Supplementary Note: Sequential redesign of a 63-residue minibinder against a Eubacteriales phosphohydrolase

Target, a phosphohydrolase from Eubacteriales (possibly one domain of it): MSIAVYSAQQTQQLFDLFSAMTDYYAGDPARINHFVKVHAYARQIGLAEQLDADTLFLLEAAALTHDIGIREAERLYGQCGGKLQERLGPPEAQKMLDSLGFAPDVTERVCFLIAHHHTLDGVDALDWRILLEADFLVNMIEEGMKAEAIQCGREKIFRTRMGLRLMERLTEKKCNS
Starting minibinder: SRRRRPKTPEELARVNRFLATGEYAALEREFKERFNRNPLEFFDSGPSWKDLLYEEVLRRVFA

Structure prediction before any mutation:
Amino acid sequence: MSIAVYSAQQTQQLFDLFSAMTDYYAGDPARINHFVKVHAYARQIGLAEQLDADTLFLLEAAALTHDIGIREAERLYGQCGGKLQERLGPPEAQKMLDSLGFAPDVTERVCFLIAHHHTLDGVDALDWRILLEADFLVNMIEEGMKAEAIQCGREKIFRTRMGLRLMERLTEKKCNS
Amino acid sequence: SRRRRPKTPEELARVNRFLATGEYAALEREFKERFNRNPLEFFDSGPSWKDLLYEEVLRRVFA
Repeated sequence: MSIAVYSAQQTQQLFDLFSAMTDYYAGDPARINHFVKVHAYARQIGLAEQLDADTLFLLEAAALTHDIGIREAERLYGQCGGKLQERLGPPEAQKMLDSLGFAPDVTERVCFLIAHHHTLDGVDALDWRILLEADFLVNMIEEGMKAEAIQCGREKIFRTRMGLRLMERLTEKKCNS
Repeated sequence: SRRRRPKTPEELARVNRFLATGEYAALEREFKERFNRNPLEFFDSGPSWKDLLYEEVLRRVFA
């Protein structure tokens, strides 16, 4: 079995990051539930793609923090689009990850992923691909996307076997519906 | 840059008041339907439907 195994420090850091993110979005249950679901999908896809432990670790951290820019966007501008999230998120993630003792190279990669999590152009790494897939799996349901939009996202975003399998299960019609 | 600069407290109050209205709810629904009818317009290198909604909110609140 080639499932990634974290160090005690990495395990503690992910626990602390989850706690920090739920504190950060206290009172916003939709936002909390969103990043919890994205994290679960990103982890599952990353394990299925056999990411090494260090890459999976930073991917999990990025999944938990990818929407961290929304609070600042709402505070400063009243609402948030994808480009504003990509601009405002990395400084917030930098501060949180530094305060929790994340290594600088991990923090740098997480901030990169956050800065590009609404960017489909130039995707050249598996961790970036998986984050886009996980976020889309959650958004397609939460935003009520219709079949044509889901198919377009499938073609434009999805490249992993597990990501595609999860999409199929989430969109499969029930026998009696 | 003028549409992208941080809002003053008074400007934020106006935006937040609009976001609580039925007009905003209808506008959000309109943009979601537009995305669902024409998704390729939004997946290529153009703005997301939320980016477009944001710009329209600014126009309605401040124009």

All structures here were computed, and each ranking was judged from the predicted complex and its interface; nothing was measured, so whether any design binds is unknown.

The target site combined helical residues (among them R31, E74 to Y77, G82 to R87, F136, E143, A149, C152 and K156) with two loop stretches, G78 to G81 and H118 to D121, and a short turn at G144 to K146. In the starting model, the binder's N-terminal loop lay along the target's L76 and Y77, with binder helix 1 close by. Binder helix 2 met the target's M145 and K146, helix 3 covered A149, C152 and K156, and helix 4 reached E143 and the Q79 to G82 stretch. Each round below edited the baseline, meaning the best-ranked design up to that point.

1. Round 1 combined P39->R and L40->M, both on binder helix 3. P39 had packed against the target's E148, A149 and C152, and L40 against C152. The pair ranked worse, and the baseline stayed as it was. The complex was not predicted confidently, so no new contacts could be read. A long, charged arginine probably suited the A149 and C152 surface less well than proline, though L40->M may have contributed.

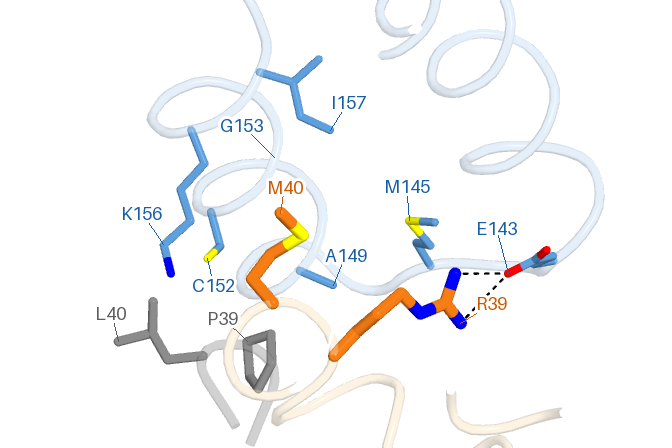
P39->R and L40->M near target residues A149, C152 and K156, with old side chains in gray, new ones in orange and the target in blue. Dashes in these pictures mark polar contacts in a single prediction; some don't hold up in repeat predictions, and the text doesn't count them.

2. Round 2 combined K7->L in the N-terminal loop with R17->A on helix 1. K7 had shared a backbone-to-backbone H-bond with the target's L76 and packed on Y77; R17 had no steady contact. This version ranked better, and both edits were carried forward. L7 kept both of K7's contacts, while binder L19 and Y24 gained contacts with the target's Q79 and V15 lost its packing on G78. Leucine may simply be a better neighbor than charged lysine for the aromatic Y77, but the round did not separate the two edits.

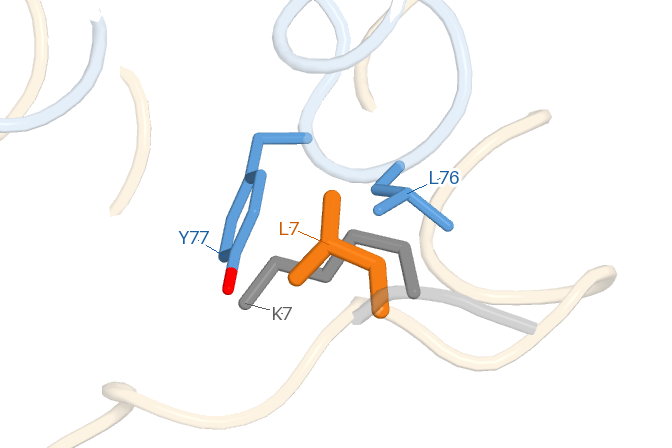
K7->L beside target residues L76 and Y77.

3. Round 3 combined L12->M on helix 1, Y24->F on helix 2 and P39->N on helix 3. L12 had packed on the target's Y77, Y24 had packed on Q79 and H-bonded to it, and P39 had covered E148, A149 and C152. The triple edit ranked far worse and was dropped. Its pose was too uncertain to show replacement contacts. Phenylalanine lacks the hydroxyl that tyrosine could offer Q79, which may have hurt, but any of the three edits could be responsible.

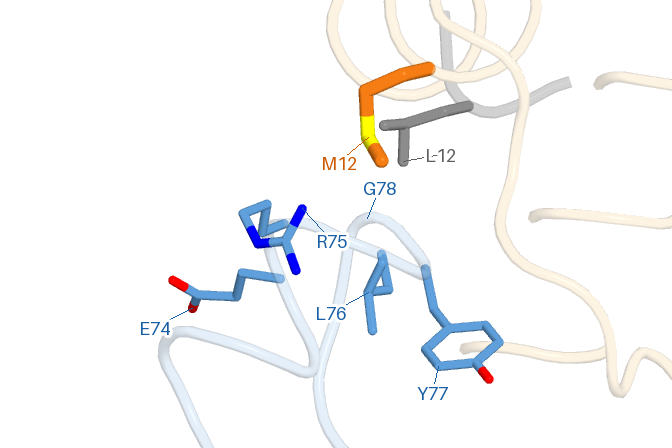
L12->M near target residues E74, L76, Y77 and G78.

4. Round 4 combined V15->F and L19->Q, both on helix 1. V15 had only grazed the target's Y77 and G78, while L19 had packed on G78 and Q79. The result ranked worse, leaving the baseline unchanged. F15 did pack on G78 and Q79, and Q19 H-bonded to Q79, yet Y24 lost its packing on Q79 and D51 its H-bond to the backbone of G82. The larger ring at position 15 may have shifted its neighbors, so that local gains cost contacts elsewhere.

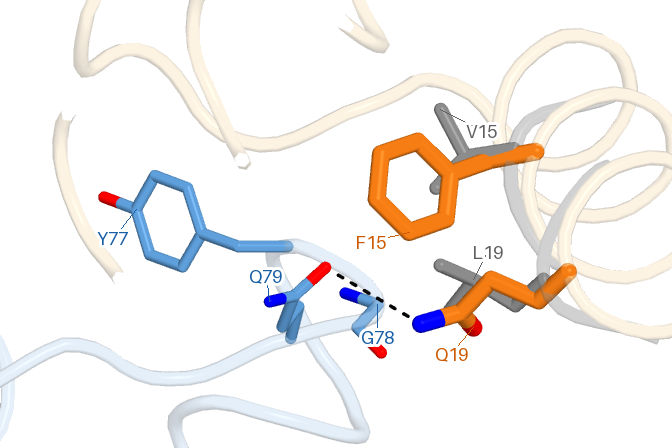
V15->F and L19->Q near target residues Y77, G78 and Q79.

5. Round 5 combined L19->F, P39->A and D51->F, on helices 1, 3 and 4. L19 had packed on the target's G78 and Q79, and P39 on E148, A149 and C152. D51 had packed on G81 and K83, and its side chain had H-bonded to the backbone of G82. The combination ranked far worse and was not kept. No reliable contacts emerged from the model. Phenylalanine cannot replace the H-bond made by the D51 side chain, a plausible part of the loss, though the edits were not tested apart.

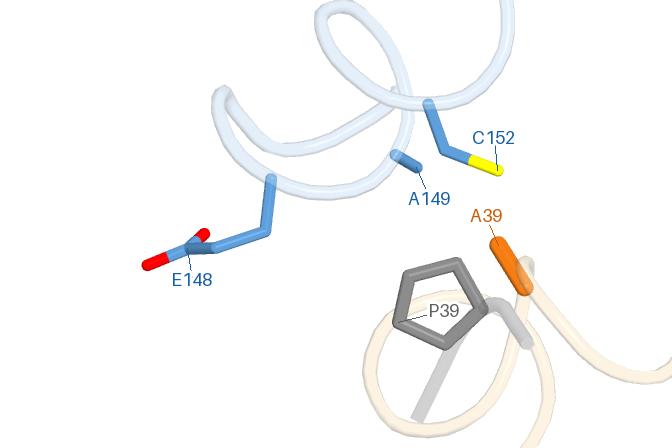
P39->A near target residues E148, A149 and C152.

6. Round 6 combined R5->S in the N-terminal loop with P39->N on helix 3. R5 had made only light contact with the target's Y77; P39 still packed on E148, A149 and C152. This pair ranked far worse, so the baseline stood. S5 kept the light contact, but N39 packed on A149 alone. Binder K32 gained a salt bridge with E143 and F42 packed on F136, while F35 lost M145 and A149 and Y24 lost Q79. The polar asparagine probably filled the P39 site poorly, and the new salt bridge did not make up for it.

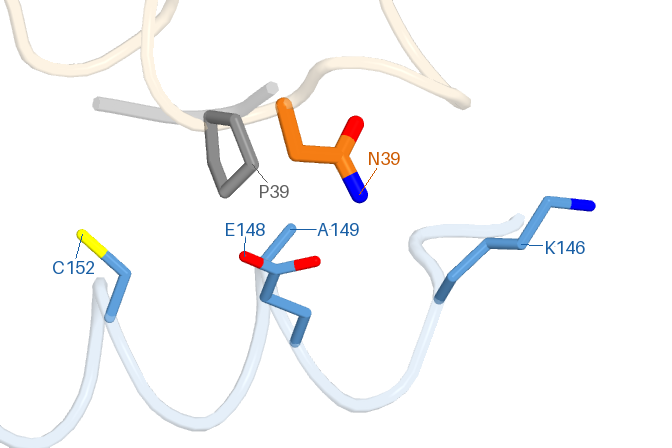
P39->N near target residues K146, E148, A149 and C152.

7. Round 7 combined G46->N, in the loop before helix 4, with L58->Y near the end of helix 4. Neither G46 nor L58 had a steady contact with the target. The new version ranked better, and both edits joined the baseline. N46 came lightly against the target's H118 and T119. Y58 packed on Q79, and its side chain H-bonded to the backbone of Y77. V15 regained G78 and Y54 reached C80 and G81, while L19 and Y24 let go of Q79. Tyrosine's mix of ring and hydroxyl probably helped at position 58, though N46 may share the credit.

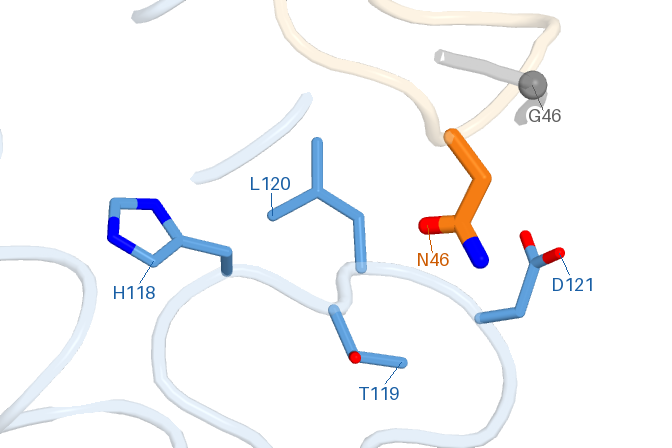
G46->N near target residues H118, T119, L120 and D121.

8. Round 8 combined L7->V in the N-terminal loop with L40->M and F43->A on helix 3. L7 had held the L76 backbone and packed on Y77, and L40 had packed on C152. F43 had the widest reach, packing on the target's L120, F136, C152, G153, K156 and I157. The triple edit ranked worse and was set aside. V7 kept both of its predecessor's contacts, but M40 only skimmed C152 and A43 touched K156 alone. Alanine is too small to replace the phenylalanine ring, the likeliest cause among the three.

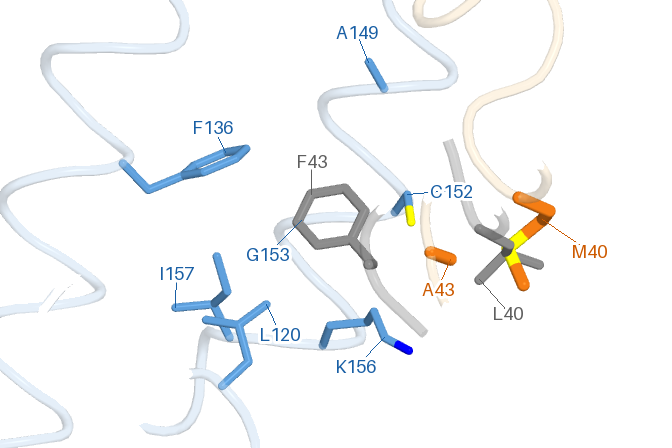
L40->M and F43->A near target residues L120, F136, C152 and K156.

9. Round 9 combined L12->Q on helix 1 with F43->I on helix 3. L12 had lightly touched the target's E74, R75, Y77 and G78, and F43 had its broad set of contacts from L120 to I157. The pair ranked far worse, and the baseline was retained. The predicted pose was too unsure for contacts to be assigned. Isoleucine is greasy but lacks an aromatic ring, so it may have filled the F43 site incompletely; the polar Q12 could also have contributed.

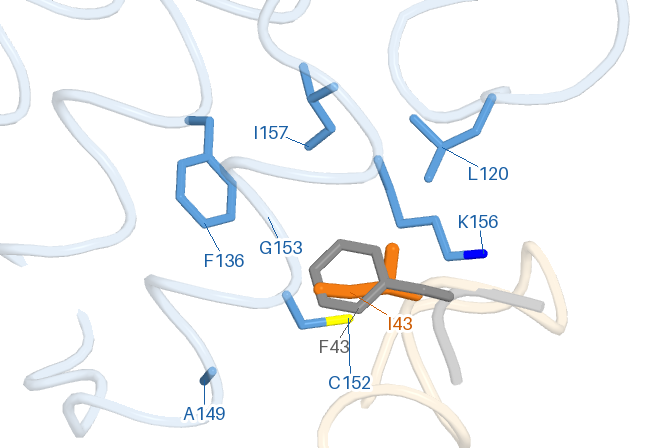
F43->I near target residues L120, F136, C152 and K156.

10. Round 10 combined L7->H in the N-terminal loop with D51->I on helix 4. L7 had bonded to the L76 backbone and packed on the target's Y77; D51 had packed on G81 and K83 and H-bonded to the backbone of G82. This version ranked far worse and went no further. Again the model gave no dependable pose. Isoleucine, like the phenylalanine tried earlier, has no polar group to replace the aspartate's H-bond, though L7->H may have done harm as well.

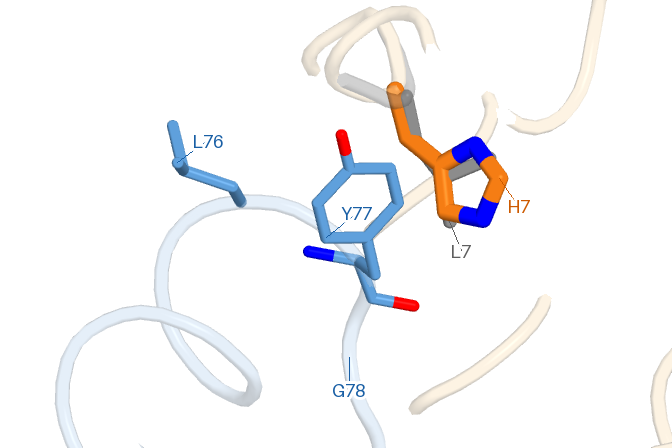
L7->H near target residues L76, Y77 and G78.

11. Round 11 combined R4->Y, L12->P and F43->M, in the N-terminal loop, helix 1 and helix 3. R4 had lightly touched the target's Y77 and R87, L12 had made light contacts from E74 to G78, and F43 had packed broadly from L120 to I157. The set ranked far worse, and none of it was kept. Y4 made no steady contact, P12 stayed only lightly placed, and M43 held just C152 and G153. Nearby, P6 lost L76 and L7 lost its backbone H-bond. Proline fits poorly within a helix, which may explain the disturbance near position 12, while M43 plainly covered less surface.

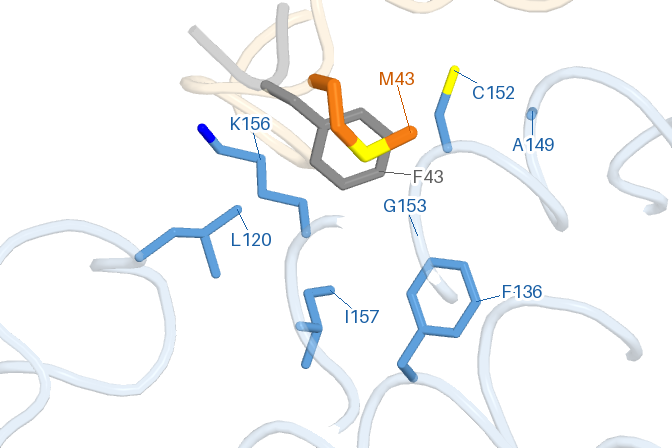
F43->M near target residues L120, F136, C152 and K156.

12. Round 12 combined K32->E and N36->Q on helix 2 with D51->L on helix 4. The K32 side chain had H-bonded to the backbone of the target's E143. N36 had packed on K146 and H-bonded to its backbone, and D51 had its contacts with G81, G82 and K83. The three together ranked far worse, and the baseline did not move. No contacts could be read with confidence. Placing a negative E32 near the negative E143 was probably unfavorable, but the other two edits were equally open to blame.

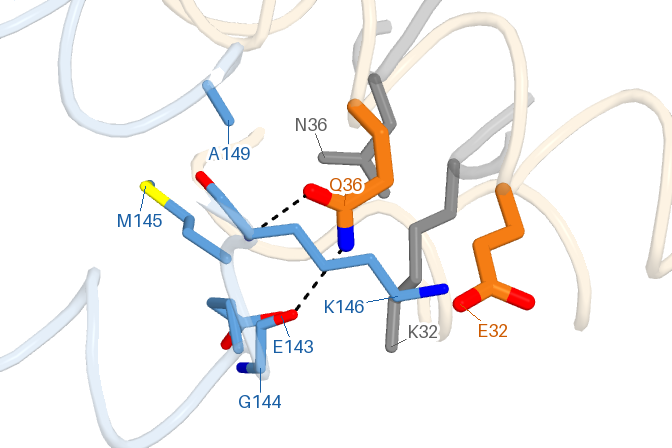
K32->E and N36->Q near target residues E143, M145, K146 and A149.

13. Round 13 combined Y54->R and Y58->L, both on helix 4. Y54 had packed on the target's Q79, C80 and G81. Y58 had packed on Q79 and H-bonded to the backbone of Y77. The result ranked worse, so both tyrosines stayed. R54 packed on Q79 and L84, but L58 had no steady contact. L12, L19 and V57 picked up contacts with Y77 or Q79, while P6 lost Y77 and V15 lost G78. Leucine cannot form the H-bond that Y58 made, a likely contributor.

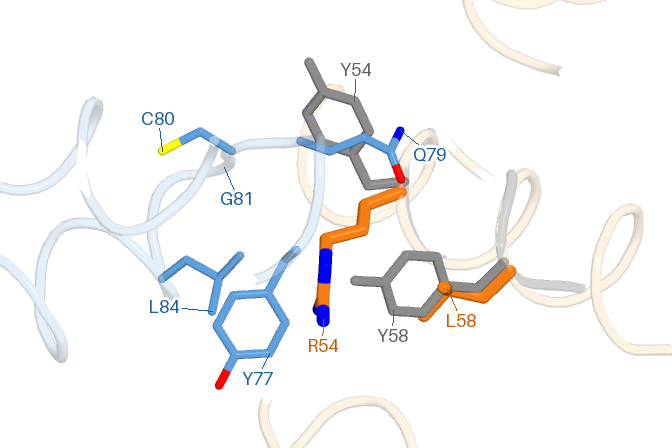
Y54->R and Y58->L near target residues Y77, Q79, C80 and L84.

14. Round 14 combined K50->A and Y58->Q on helix 4. K50 had formed a salt bridge with the target's E143, and Y58 had its contacts with Y77 and Q79. The pair ranked worse and was not adopted. A50 touched nothing steadily, and Q58 H-bonded to Q79 but lost the Y77 backbone. Elsewhere, P6 lost Y77 and F43 lost F136. Glutamine is polar but has no ring, so it probably replaced only part of what tyrosine offered; losing the K50 charge pair may also have counted.

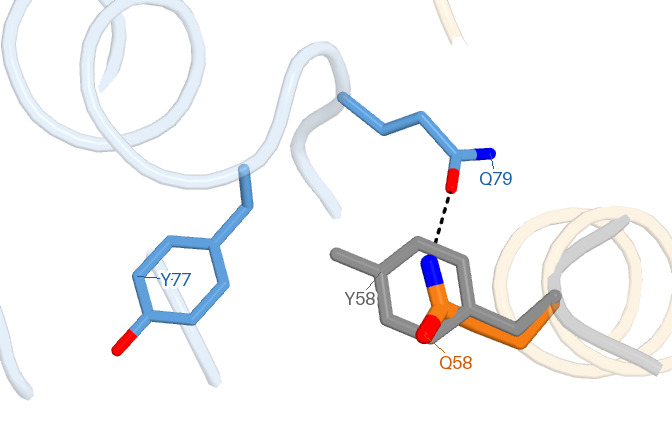
Y58->Q near target residues Y77 and Q79.

15. Round 15 combined L7->F in the N-terminal loop with V15->L on helix 1. L7 had held the L76 backbone and packed on the target's Y77, and V15 had packed on G78. This version ranked far worse, and the baseline remained. F7 kept both of L7's contacts, but L15 only brushed Y77 and G78. Binder R3 also moved close to the target's R87, placing like charges together. That repulsion may have contributed, but the contacts do not fully account for so large a drop.

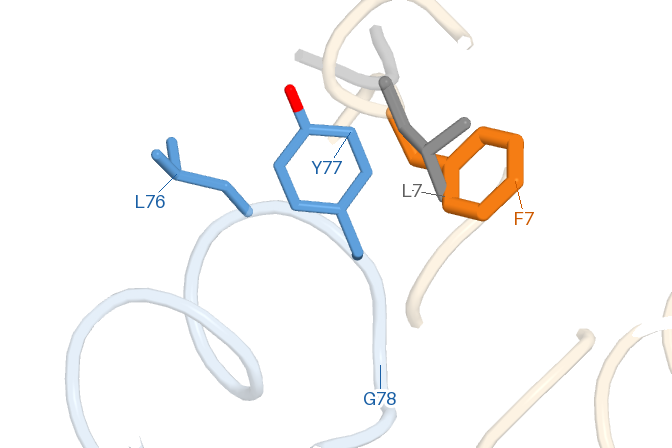
L7->F near target residues L76, Y77 and G78.

16. Round 16 combined P6->R in the N-terminal loop with F35->Y on helix 2. P6 had packed on the target's L76 and Y77, and F35 on M145 and A149. The pair ranked far worse and was discarded. R6 still packed on L76 and Y77, whereas Y35 kept M145 but lost A149. Tyrosine's added hydroxyl may have been unwelcome in a greasy contact, yet the modest change in contacts leaves much of the drop unexplained.

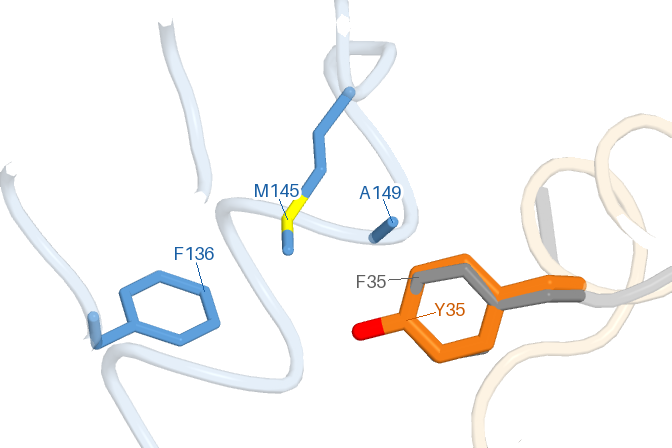
F35->Y near target residues F136, M145 and A149.

17. Round 17 combined L7->N in the N-terminal loop with N36->H on helix 2. L7 had its backbone H-bond with L76 and its packing on the target's Y77; N36 had packed on K146 and H-bonded to its backbone. This combination ranked far worse, leaving the baseline in place. N7 lost all steady contact. H36 packed on M145 and K146 but no longer made the H-bond. R5 and L12 gained Y77, while P6 lost L76. Polar asparagine was probably a poor partner for Y77, although the change at position 36 cannot be excluded.

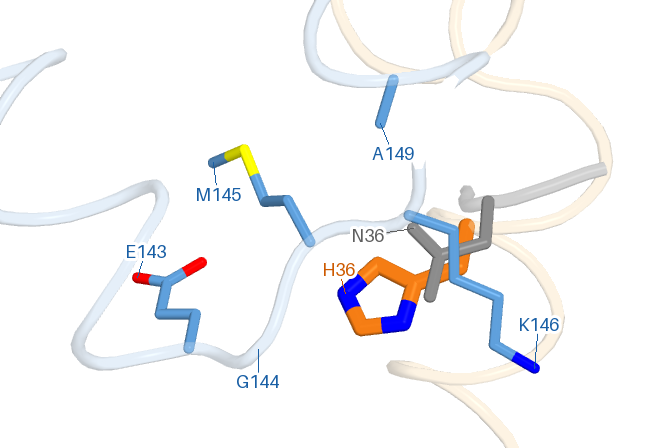
N36->H near target residues E143, M145, K146 and A149.

18. Round 18 combined R3->T in the N-terminal loop, S45->N at the end of helix 3 and P47->L in the loop before helix 4. None of the three original residues had a steady contact with the target. The new version ranked better, and all three edits were carried forward. The T3 backbone H-bonded to R87, while N45 and L47 stayed clear of the target. Between them, the existing N46 gained H-bonds to K83, D121 and the backbone of L120. K50 lost its salt bridge with E143, and Y54 lost G81. Removing the positive charge of R3 near the target's R87 may have helped, as may the better-placed N46.

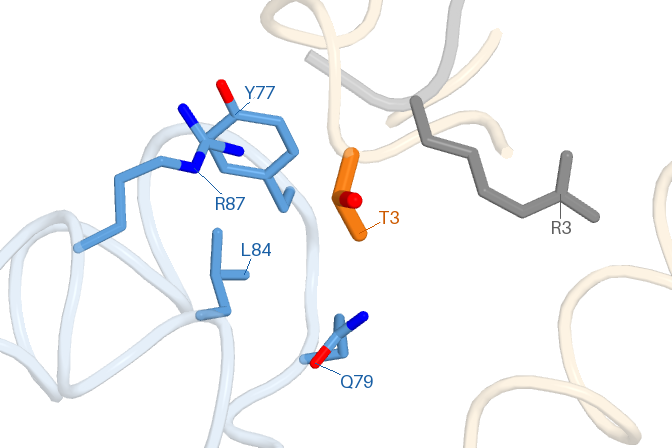
R3->T near target residues Y77, Q79, L84 and R87.

19. Round 19 combined D51->E and Y54->D on helix 4. D51 had packed on the target's G81 and H-bonded to the backbone of G82 and K83; Y54 had packed on Q79 and C80. The pair ranked far worse, and the baseline was unchanged. E51 packed on K83 but lost both backbone H-bonds. D54 H-bonded to the backbone of G81 and kept Q79, but not C80. T3 and N46 also lost their backbone H-bonds. Glutamate keeps the charge but is longer, so size as well as charge probably mattered at position 51, with the lost Y54 ring a second candidate.

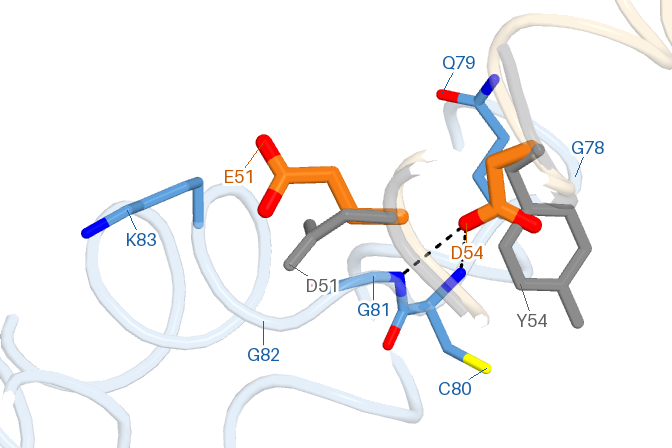
D51->E and Y54->D near target residues Q79, C80, G81, G82 and K83.

The best design was therefore the one from round 18, carrying R3->T, K7->L, R17->A, S45->N, G46->N, P47->L and L58->Y. It ranked far better than the start, with a confidently predicted interface. One loose end remained: K50 now sat near the target's R31, a like charge.

Final design: SRTRRPLTPEELARVNAFLATGEYAALEREFKERFNRNPLEFFDNNLSWKDLLYEEVYRRVFA

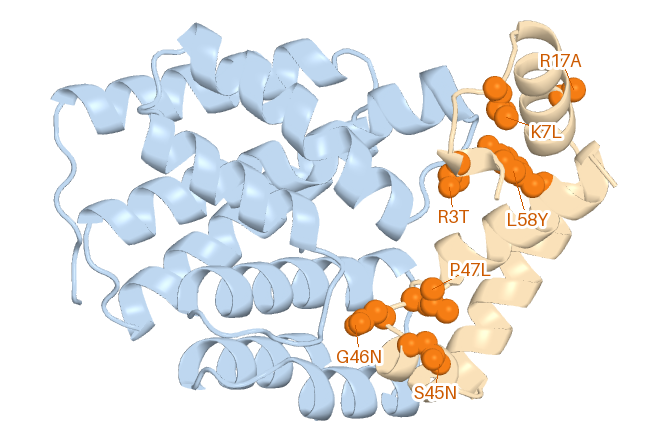
The whole final complex, with the target in pale blue, the binder in pale orange and the side chains that differ from the start as orange spheres.

What this target wants from a binder, as far as the predictions go, is a greasy core framed by a few exact polar contacts. On helix 3, they favored F43 against the target's F136, C152 and K156, and P39 against A149 and C152. Alanine, isoleucine and methionine all ranked lower at 43, as did arginine, asparagine and alanine at 39. Those edits always had company, but the P39->N result in round 6 is the more telling because its partner barely changed its contact.

At position 7, beside Y77, the predictions favored leucine. Valine, histidine, phenylalanine and asparagine all appeared in lower-ranked designs, and since valine and phenylalanine kept the same contacts, the preference is only partly explained. F35 and L12 were likewise best left greasy, with the same caution about paired edits.

The polar positions seemed to need particular side chains. D51 served the G82 backbone, and no greasy replacement or longer glutamate ranked as well. N36 met the K146 backbone, where glutamine and histidine fared no better. On helix 4, tyrosine was favored at 54 and 58, near Q79, and N46 suited the loop around L120 and D121. The K50 salt bridge with E143 looked helpful but not essential, since the best design lacked it.

The predictions advise against placing positive charge near R87 or negative charge near E143, trimming the F43 ring, or trading the D51 H-bond for bulk. Because nearly every round changed several residues at once, these are leanings to test one edit at a time.